Scientist: The target is an ester cyclase from Chloroflexota, possibly just one domain of it: MSNDTNKALVLASIDEGWNTQRLSIFDELFAPDLVDHSVPRDLPATRDGTKTHAARYWSAFPDLRITIDDQIAEADKVVTRWTAHGTHTGRLMGVPPTGKSVIVTGIRVDRVFGGRIVETWAEFDQLGMLLQLGVASALTPSAPAVG

The starting minibinder is: SSMSELIEELEEIVEAMLKSEDGDPVLIAKISDLIEAMKEVQESGGSEEAREEMREVREELVAAVKKHKGEDPALIARLKDVLEEMQ

Structure prediction before any mutation:
């Protein structure tokens, strides 16, 4: 698979999956045996876990929009740097709706095989999100401090 | 039914909804939220804080069931049975 083909696959998972809120796109673009290392621990690290994870964010942020800032591909991997915008109008991680808008950034790494995404890692600015929602503080977060 | 049996039924309902081509993401999210809240009641030994959270999440799911579109009526009936059992 070429770097351009691999980038396009990952781009479609964002533009046609995440940005259109269509769970069935994940079935087309992710392998049935996907390992998703980025889902929360209460969800399976599988394609079903990825879909439930996405559904939680769509329920919390019905206007969610993800913009791709950069993509780098080499061998069987694609790295995508992205920005997400949304308004918090539904429950997220036990937090009732705050009505606040958030802008967060993240990086996703995908391994591609056989024209499908087979493995995913992701990190995003979750502390920045919680600060913008008003449920965390830079001095005394609502969760136990790490340092 | 025990809390563990109700959780298993909810997990089966979610699995079935995820296999549907047009599963309702709001219902899936709300059921998932309820499963997590129920597990927290078990892990906390039934703390009042966890029970209150579970009740709030259950109410959100009841409201979402009333507003749902296009889900399998059999899955909705199963979901309603679980919600009634929890009262």
């Amino acid at each position: 698979m070429s770097n351009d083909t691999n980038k396009a696959l990952v781009l479609a998972s964002i533009d046609e999956g995440w940005n259109t809120q269509r769970l069935s796109i994940f079935d087309e673009l992710f392998a049935p045996d996907l390992v998703d290392h980025s889902v929360p621990r209460d969800l399976p690290a599988t394609r079903d876990g990825t879909k439930t994870h996405a559904a939680r964010y769509w329920s919390a942020f019905p206007d969610l929009r993800i913009t791709i800032d950069d993509q780098i591909a080499e061998a069987d991997k694609v790295v995508t740097r992205w920005t997400a915008h949304g308004t918090h109008t539904g429950r997220l991680m036990g937090v009732p709706p705050t009505g606040k808008s958030v802008i967060v950034t993240g990086i996703r790494v995908d391994r591609v095989f056989g024209g499908r995404i087979v493995e995913t890692w992701a990190e995003f600015d979750q502390l920045g999100m919680l600060l913008q929602l008003g449920v965390a503080s830079a001095l005394t977060p609502s969760a136990p401090a790490v340092g | 039914s025990s809390m563990s049996e109700l959780i298993e039924e909810l997990e089966e309902i979610v699995e079935a909804m995820l296999k549907s081509e047009d599963g309702d993401p709001v219902l899936i999210a709300k059921i998932s939220d309820l499963i997590e809240a129920m597990k927290e009641v078990q892990e906390s030994g039934g703390s009042e804080e966890a029970r209150e959270e579970m009740r709030e999440v259950r109410e959100e799911l009841v409201a979402a069931v009333k507003k749902h579109k296009g889900e399998d009526p059999a899955l909705i009936a199963r979901l309603k049975d679980v919600l009634e059992e929890m009262q």

Every structure and binding outcome here is a computer prediction rather than a measurement.

What does the binder mutation E15N do?

Colleague: Predicted binding is about the same. Position 15 is in the binder's first helix, where neither glutamate nor the shorter, neutral asparagine keeps a steady contact with the target. The starting sequence remains the best design so far.

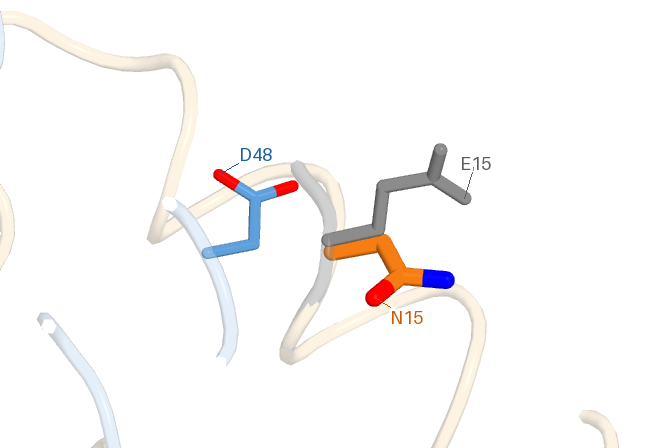
E15N near target D48, with the old side chain in gray, the new one in orange and the target in blue. The close-ups each come from a single predicted structure, whose polar contacts are dashed; the description keeps to bonds found in a majority of the models.

Scientist: What about E53I and E56D together?

Colleague: Computed binding hardly moves. Both glutamates, in the binder's third helix, form salt bridges with R91 in a target loop. Isoleucine at 53 loses steady contact, and the shorter aspartate at 56 only grazes the arginine. Those bridges seem dispensable, perhaps because binder E60 also pairs with R91. Neither mutation is kept.

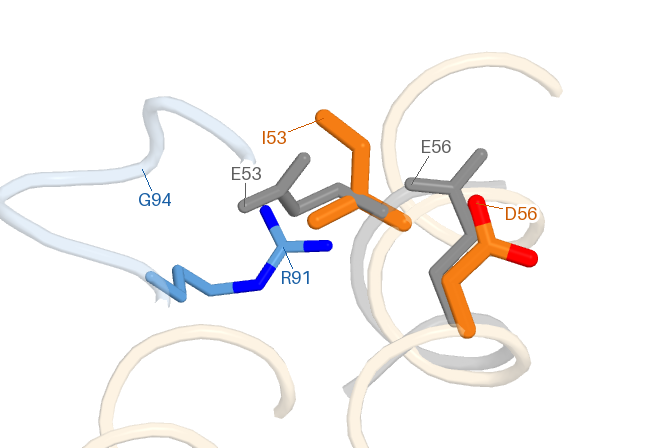
E53I and E56D beside target R91 and G94.

Scientist: And E56D alone?

Colleague: Again, predicted affinity is essentially unchanged. Aspartate keeps the negative charge but is one carbon shorter, and the salt bridge to target R91 fades to a faint contact at no evident cost. E56 stays.

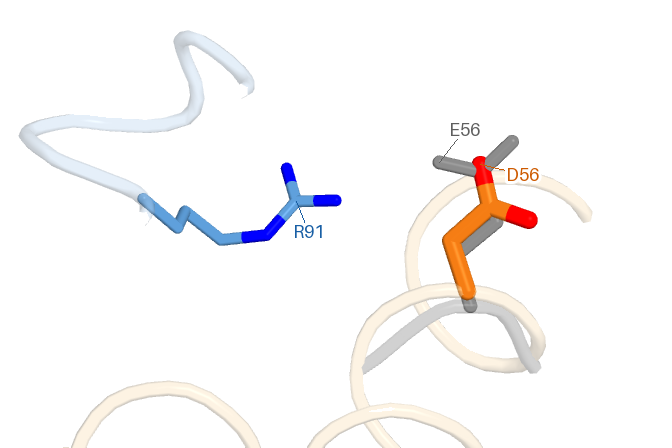
E56D beside target R91.

Scientist: How does a candidate with D33Q and E36Q fare?

Colleague: It is predicted to bind better. Both positions are in the binder's second helix. D33 only brushes target R56 and R91, whereas the longer glutamine lies against R91 and hydrogen-bonds to its backbone. E36 sits close to target D42, negative against negative, and the neutral Q36 rests against that aspartate instead.

The new hydrogen bond, relief from repulsion or both could account for the gain, since the mutations come together. This becomes the best design so far, and the following candidates carry both glutamines.

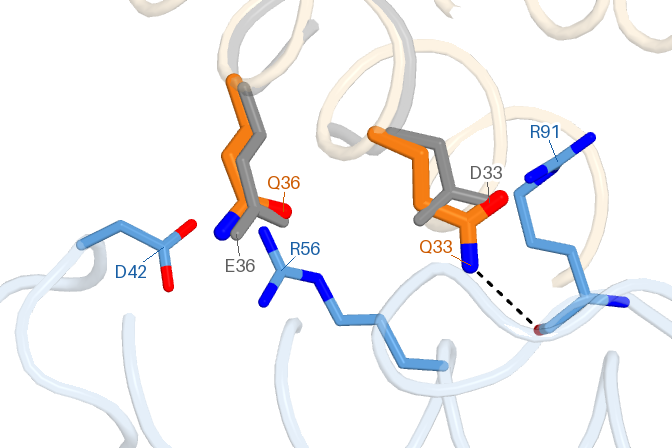
D33Q and E36Q with target D42, R56 and R91.

Scientist: What happens with R51L in the binder?

Colleague: There is no real change in predicted binding. The mutation replaces a positive side chain with a hydrophobic one in the third helix, but neither has a lasting contact with the target. It is not carried forward.

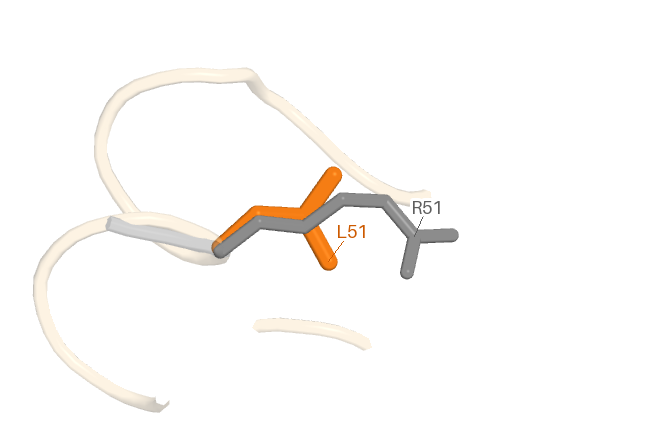
R51L, with no target residue close enough to be drawn.

Scientist: Suppose the binder takes E56T and E60T.

Colleague: Predicted affinity decreases sharply. Both glutamates form salt bridges with target R91, and E60 also lies against its side chain. Threonine is short and uncharged, so it cannot replace that pairing, and the candidate has no reliable bound position. Because the bridge from 56 can be lost cheaply, I suspect E60 matters more, though this pair cannot establish it. Both glutamates stay.

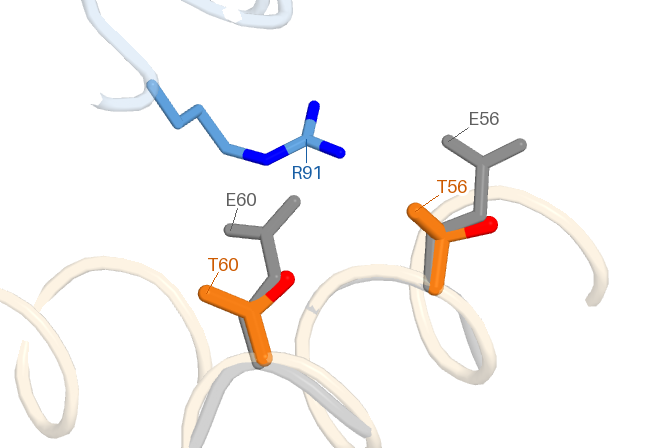
E56T and E60T near target R91, with the variant laid onto the earlier design's pose.

Scientist: What do G23P and A29G do together?

Colleague: They leave computed binding about level. In a binder loop, G23 just skims target L23, and proline's ring makes fuller contact with that leucine. In the second helix, A29 nestles against target A55 and R56, while glycine, lacking the methyl group, only grazes them and S59.

Nearby, binder S32 gains packing against target R56, and binder I28 loses its contact with T52. Gains and losses may cancel, and neither mutation is adopted.

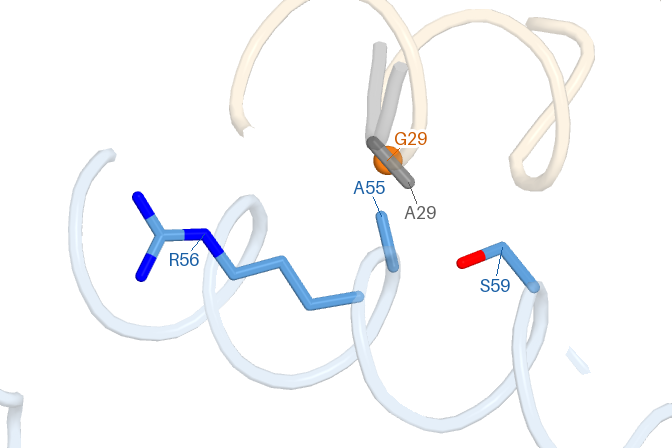
A29G facing target A55, R56 and S59.

Scientist: And E60L by itself?

Colleague: Predicted binding is much weaker. Glutamate offers target R91 both a surface to lie against and an opposite charge. Leucine makes no steady target contact, and the binder settles into a different pose. With threonine here also part of a poor candidate, I infer that this salt bridge helps hold the binder in place. E60 is retained.

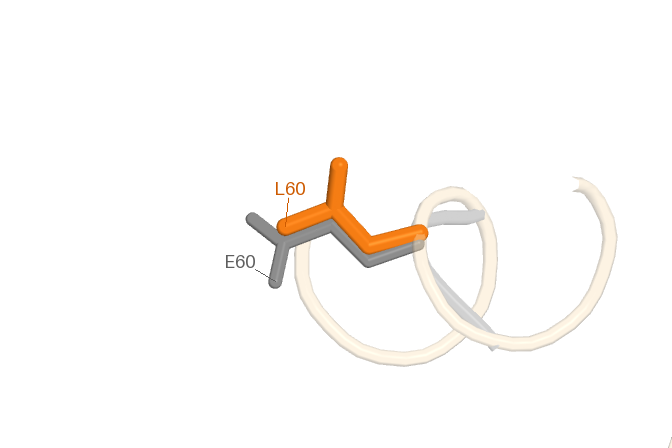
E60L, with the old binder laid onto the new pose and no target residue close enough to be drawn.

Scientist: How about P25L with Q33K?

Colleague: That pair is computed to be strongly unfavorable. Binder P25, early in the second helix, sits against target A55 and W58, and Q33 hydrogen-bonds to the backbone of target R91. The candidate has no dependable pose from which to read new contacts. Lysine could bring a positive charge too near R91, or leucine could fit poorly where the compact proline sits. The two effects cannot be separated, and both mutations are dropped.

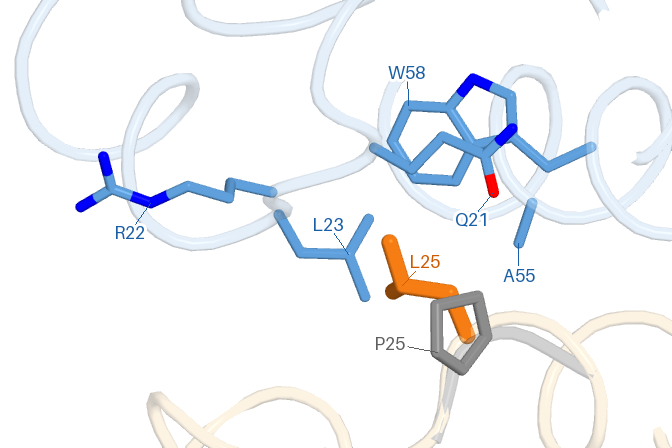
P25L near target Q21, R22, L23, A55 and W58, with the variant laid onto the earlier design's pose.

Scientist: What does G23A do in the binder's loop?

Colleague: Computed binding goes down steeply. The glycine has only a glancing contact with target L23, and with alanine the binder cannot be placed with confidence. The contacts don't explain this. Proline is tolerated here alongside A29G, so I can't argue that only glycine fits. The design keeps G23.

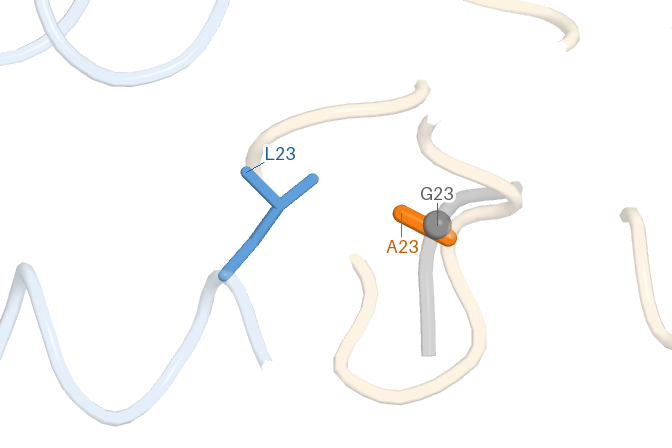
G23A near target L23, with the variant laid onto the earlier design's pose.

Scientist: What about a candidate with L18Y and S32W?

Colleague: It is predicted to bind far worse. L18, in the binder's first helix, leans on target D48 and K51, and its backbone hydrogen-bonds to K51. Binder S32 hydrogen-bonds to target R56. With large aromatic rings at both positions, no convincing bound arrangement emerges. Crowding is plausible, as is the cost of losing the serine hydroxyl, but neither mutation can be singled out. Both are discarded.

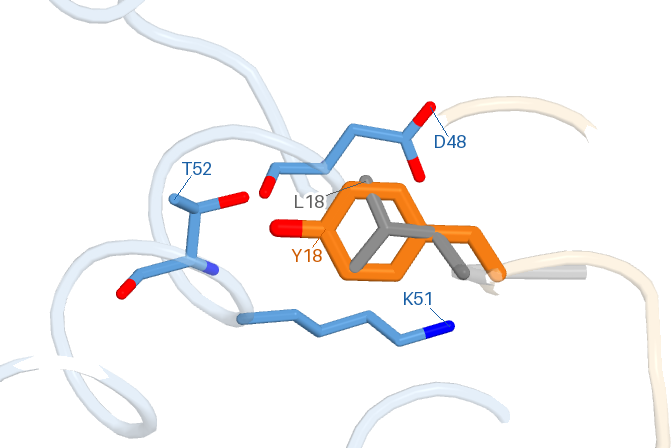
L18Y near target D48, K51 and T52, with the variant laid onto the earlier design's pose.

Scientist: And P25W in the binder?

Colleague: Predicted affinity holds roughly steady. Where proline contacts target A55 and W58, tryptophan spreads across Q21, L23, W58 and S59. It no longer packs against A55, and neither does binder I28. The position evidently has room for a large ring, but the broader contact seems to be a trade, so P25 stays.

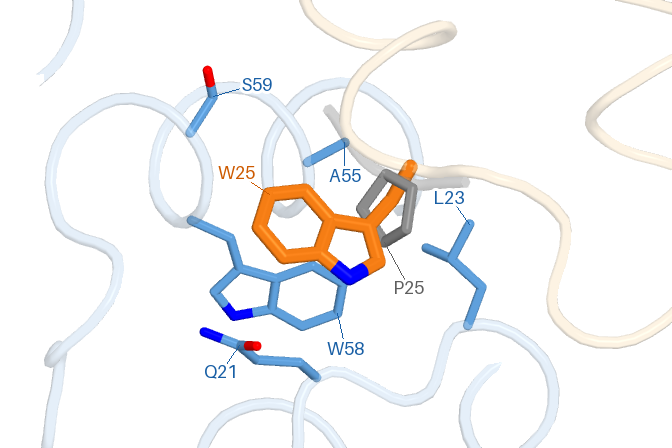
P25W among target Q21, L23, A55, W58 and S59.

Scientist: What does the binder mutation A29F give?

Colleague: Much weaker predicted binding. Alanine's methyl group fits against A55 and R56 on a target helix, and with phenylalanine there is no trustworthy pose. Since glycine is tolerated here in the G23P candidate, the likely reading is that the two helices approach too closely for a bulky ring. A29 remains.

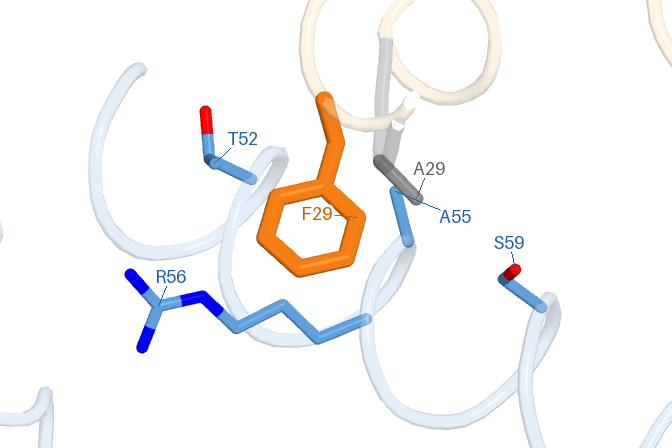
A29F near target T52, A55, R56 and S59, with the variant laid onto the earlier design's pose.

Scientist: How does S32I fare?

Colleague: It is computed to be very unfavorable. The binder's small serine hydrogen-bonds to target R56, which isoleucine's branched, nonpolar side chain cannot do, and the binder's placement becomes uncertain. Tryptophan here is also part of a poor candidate, so the position probably needs small size, a hydroxyl or both. The serine is kept.

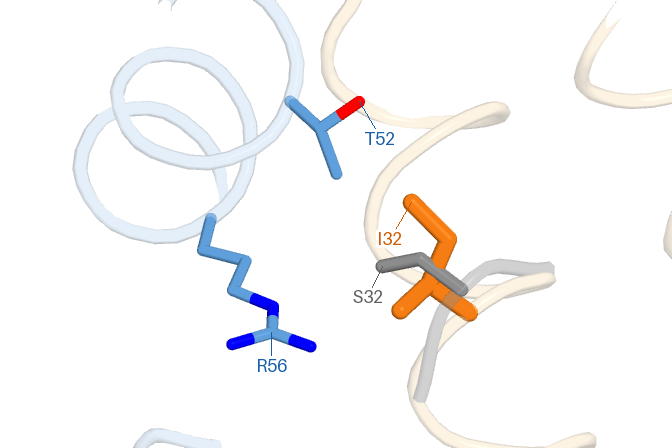
S32I near target T52 and R56, with the variant laid onto the earlier design's pose.

Scientist: What about V57E, in the binder's third helix?

Colleague: Predicted affinity decreases a great deal. Valine lies against target R91, whereas glutamate makes only slight contact, and binder Q33 also loses its packing on that arginine. An opposite charge might look attractive, but arginine has a hydrocarbon stretch and a flat face that suit a nonpolar neighbor. Valine seems to provide that support, while another acid among binder E53, E56 and E60 may add repulsion. V57 stays.

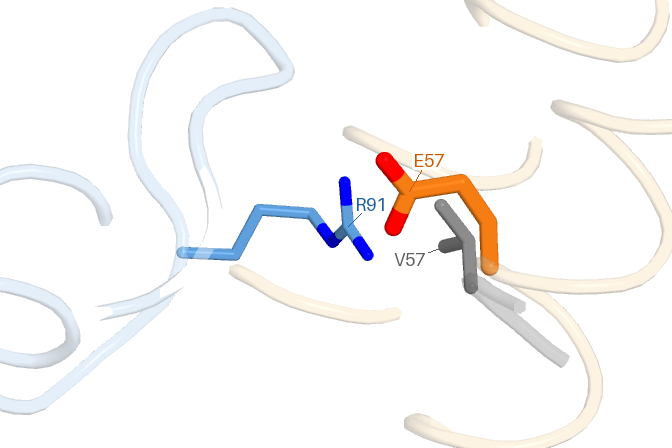
V57E beside target R91.

Scientist: And L27V in the binder?

Colleague: Computed binding goes down. Neither leucine nor valine at this second-helix position has steady contact with the target, yet the neighboring binder residue I28 loses its contacts with target T52 and A55. The effect is probably indirect: valine is smaller and less favorable in a helix, and may alter how I28 is presented. The mutation is left out.

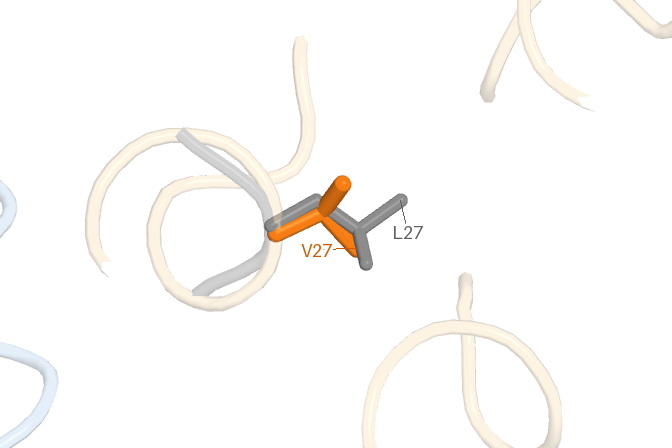
L27V, with no target residue close enough to be drawn.

Scientist: What does V26D do?

Colleague: Predicted binding is stronger. Valine, near the start of the binder's second helix, scarcely reaches target S59, while aspartate hydrogen-bonds to it. Binder K30 also gains a hydrogen bond to S59, and binder P25 picks up contact with target L23. A polar partner appears to suit that serine's hydroxyl better than a nonpolar one, and the neighboring contacts may share in the gain. This is now the best design so far.

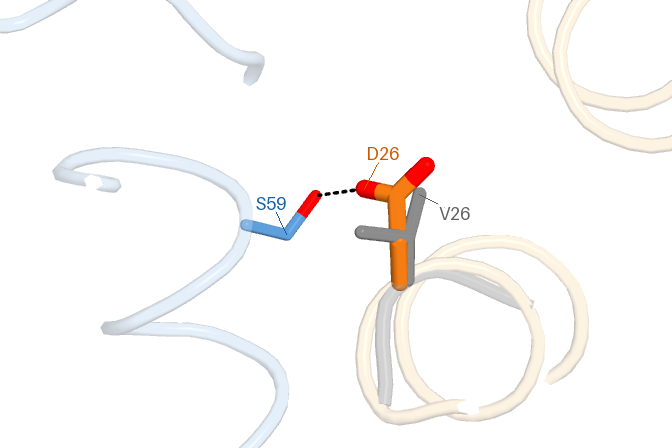
V26D beside target S59.

Scientist: Which design is best overall?

Colleague: The one carrying V26D, D33Q and E36Q. It is predicted to bind far better than the starting design, with a confidently modelled interface. Its sequence is: SSMSELIEELEEIVEAMLKSEDGDPDLIAKISQLIQAMKEVQESGGSEEAREEMREVREELVAAVKKHKGEDPALIARLKDVLEEMQ

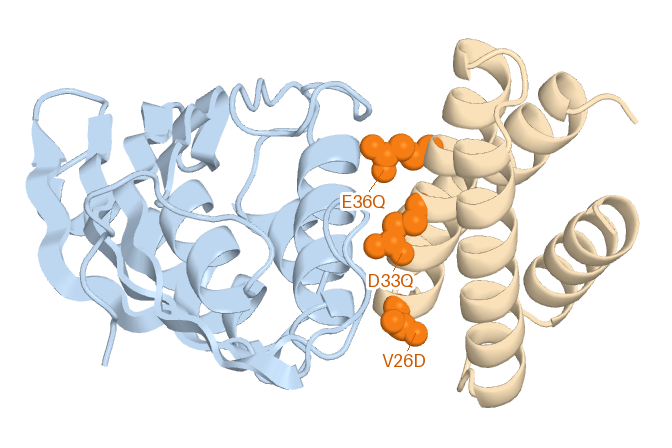
The whole final complex, with the target in pale blue, the binder in pale orange and the side chains that differ from the start as orange spheres.

Scientist: So what does this target want from a binder?

Colleague: The predictions favor a close fit along the target helix bearing T52, A55, R56 and S59. The binder's second helix supplies nonpolar contact through P25 and I28, a small side chain at 29, and a small polar one at 32 for R56. D26 and K30 give S59 hydrogen-bond partners, while L18 in the first helix covers target D48 and K51.

At target R91, they favor charge and packing together: an acid at binder position 60 and a nonpolar side chain at 57, with the salt bridges from 53 and 56 mattering less. Glutamines at 33 and 36 are favored as a pair, reaching the R91 backbone and placing a neutral group beside target D42.

On the binder, the predictions argue against a bulky ring at 29, large hydrophobic side chains at 32, an acid at 57 and loss of the acid at 60. They also disfavor alanine at 23 and valine at 27, so even positions with little or no target contact need care.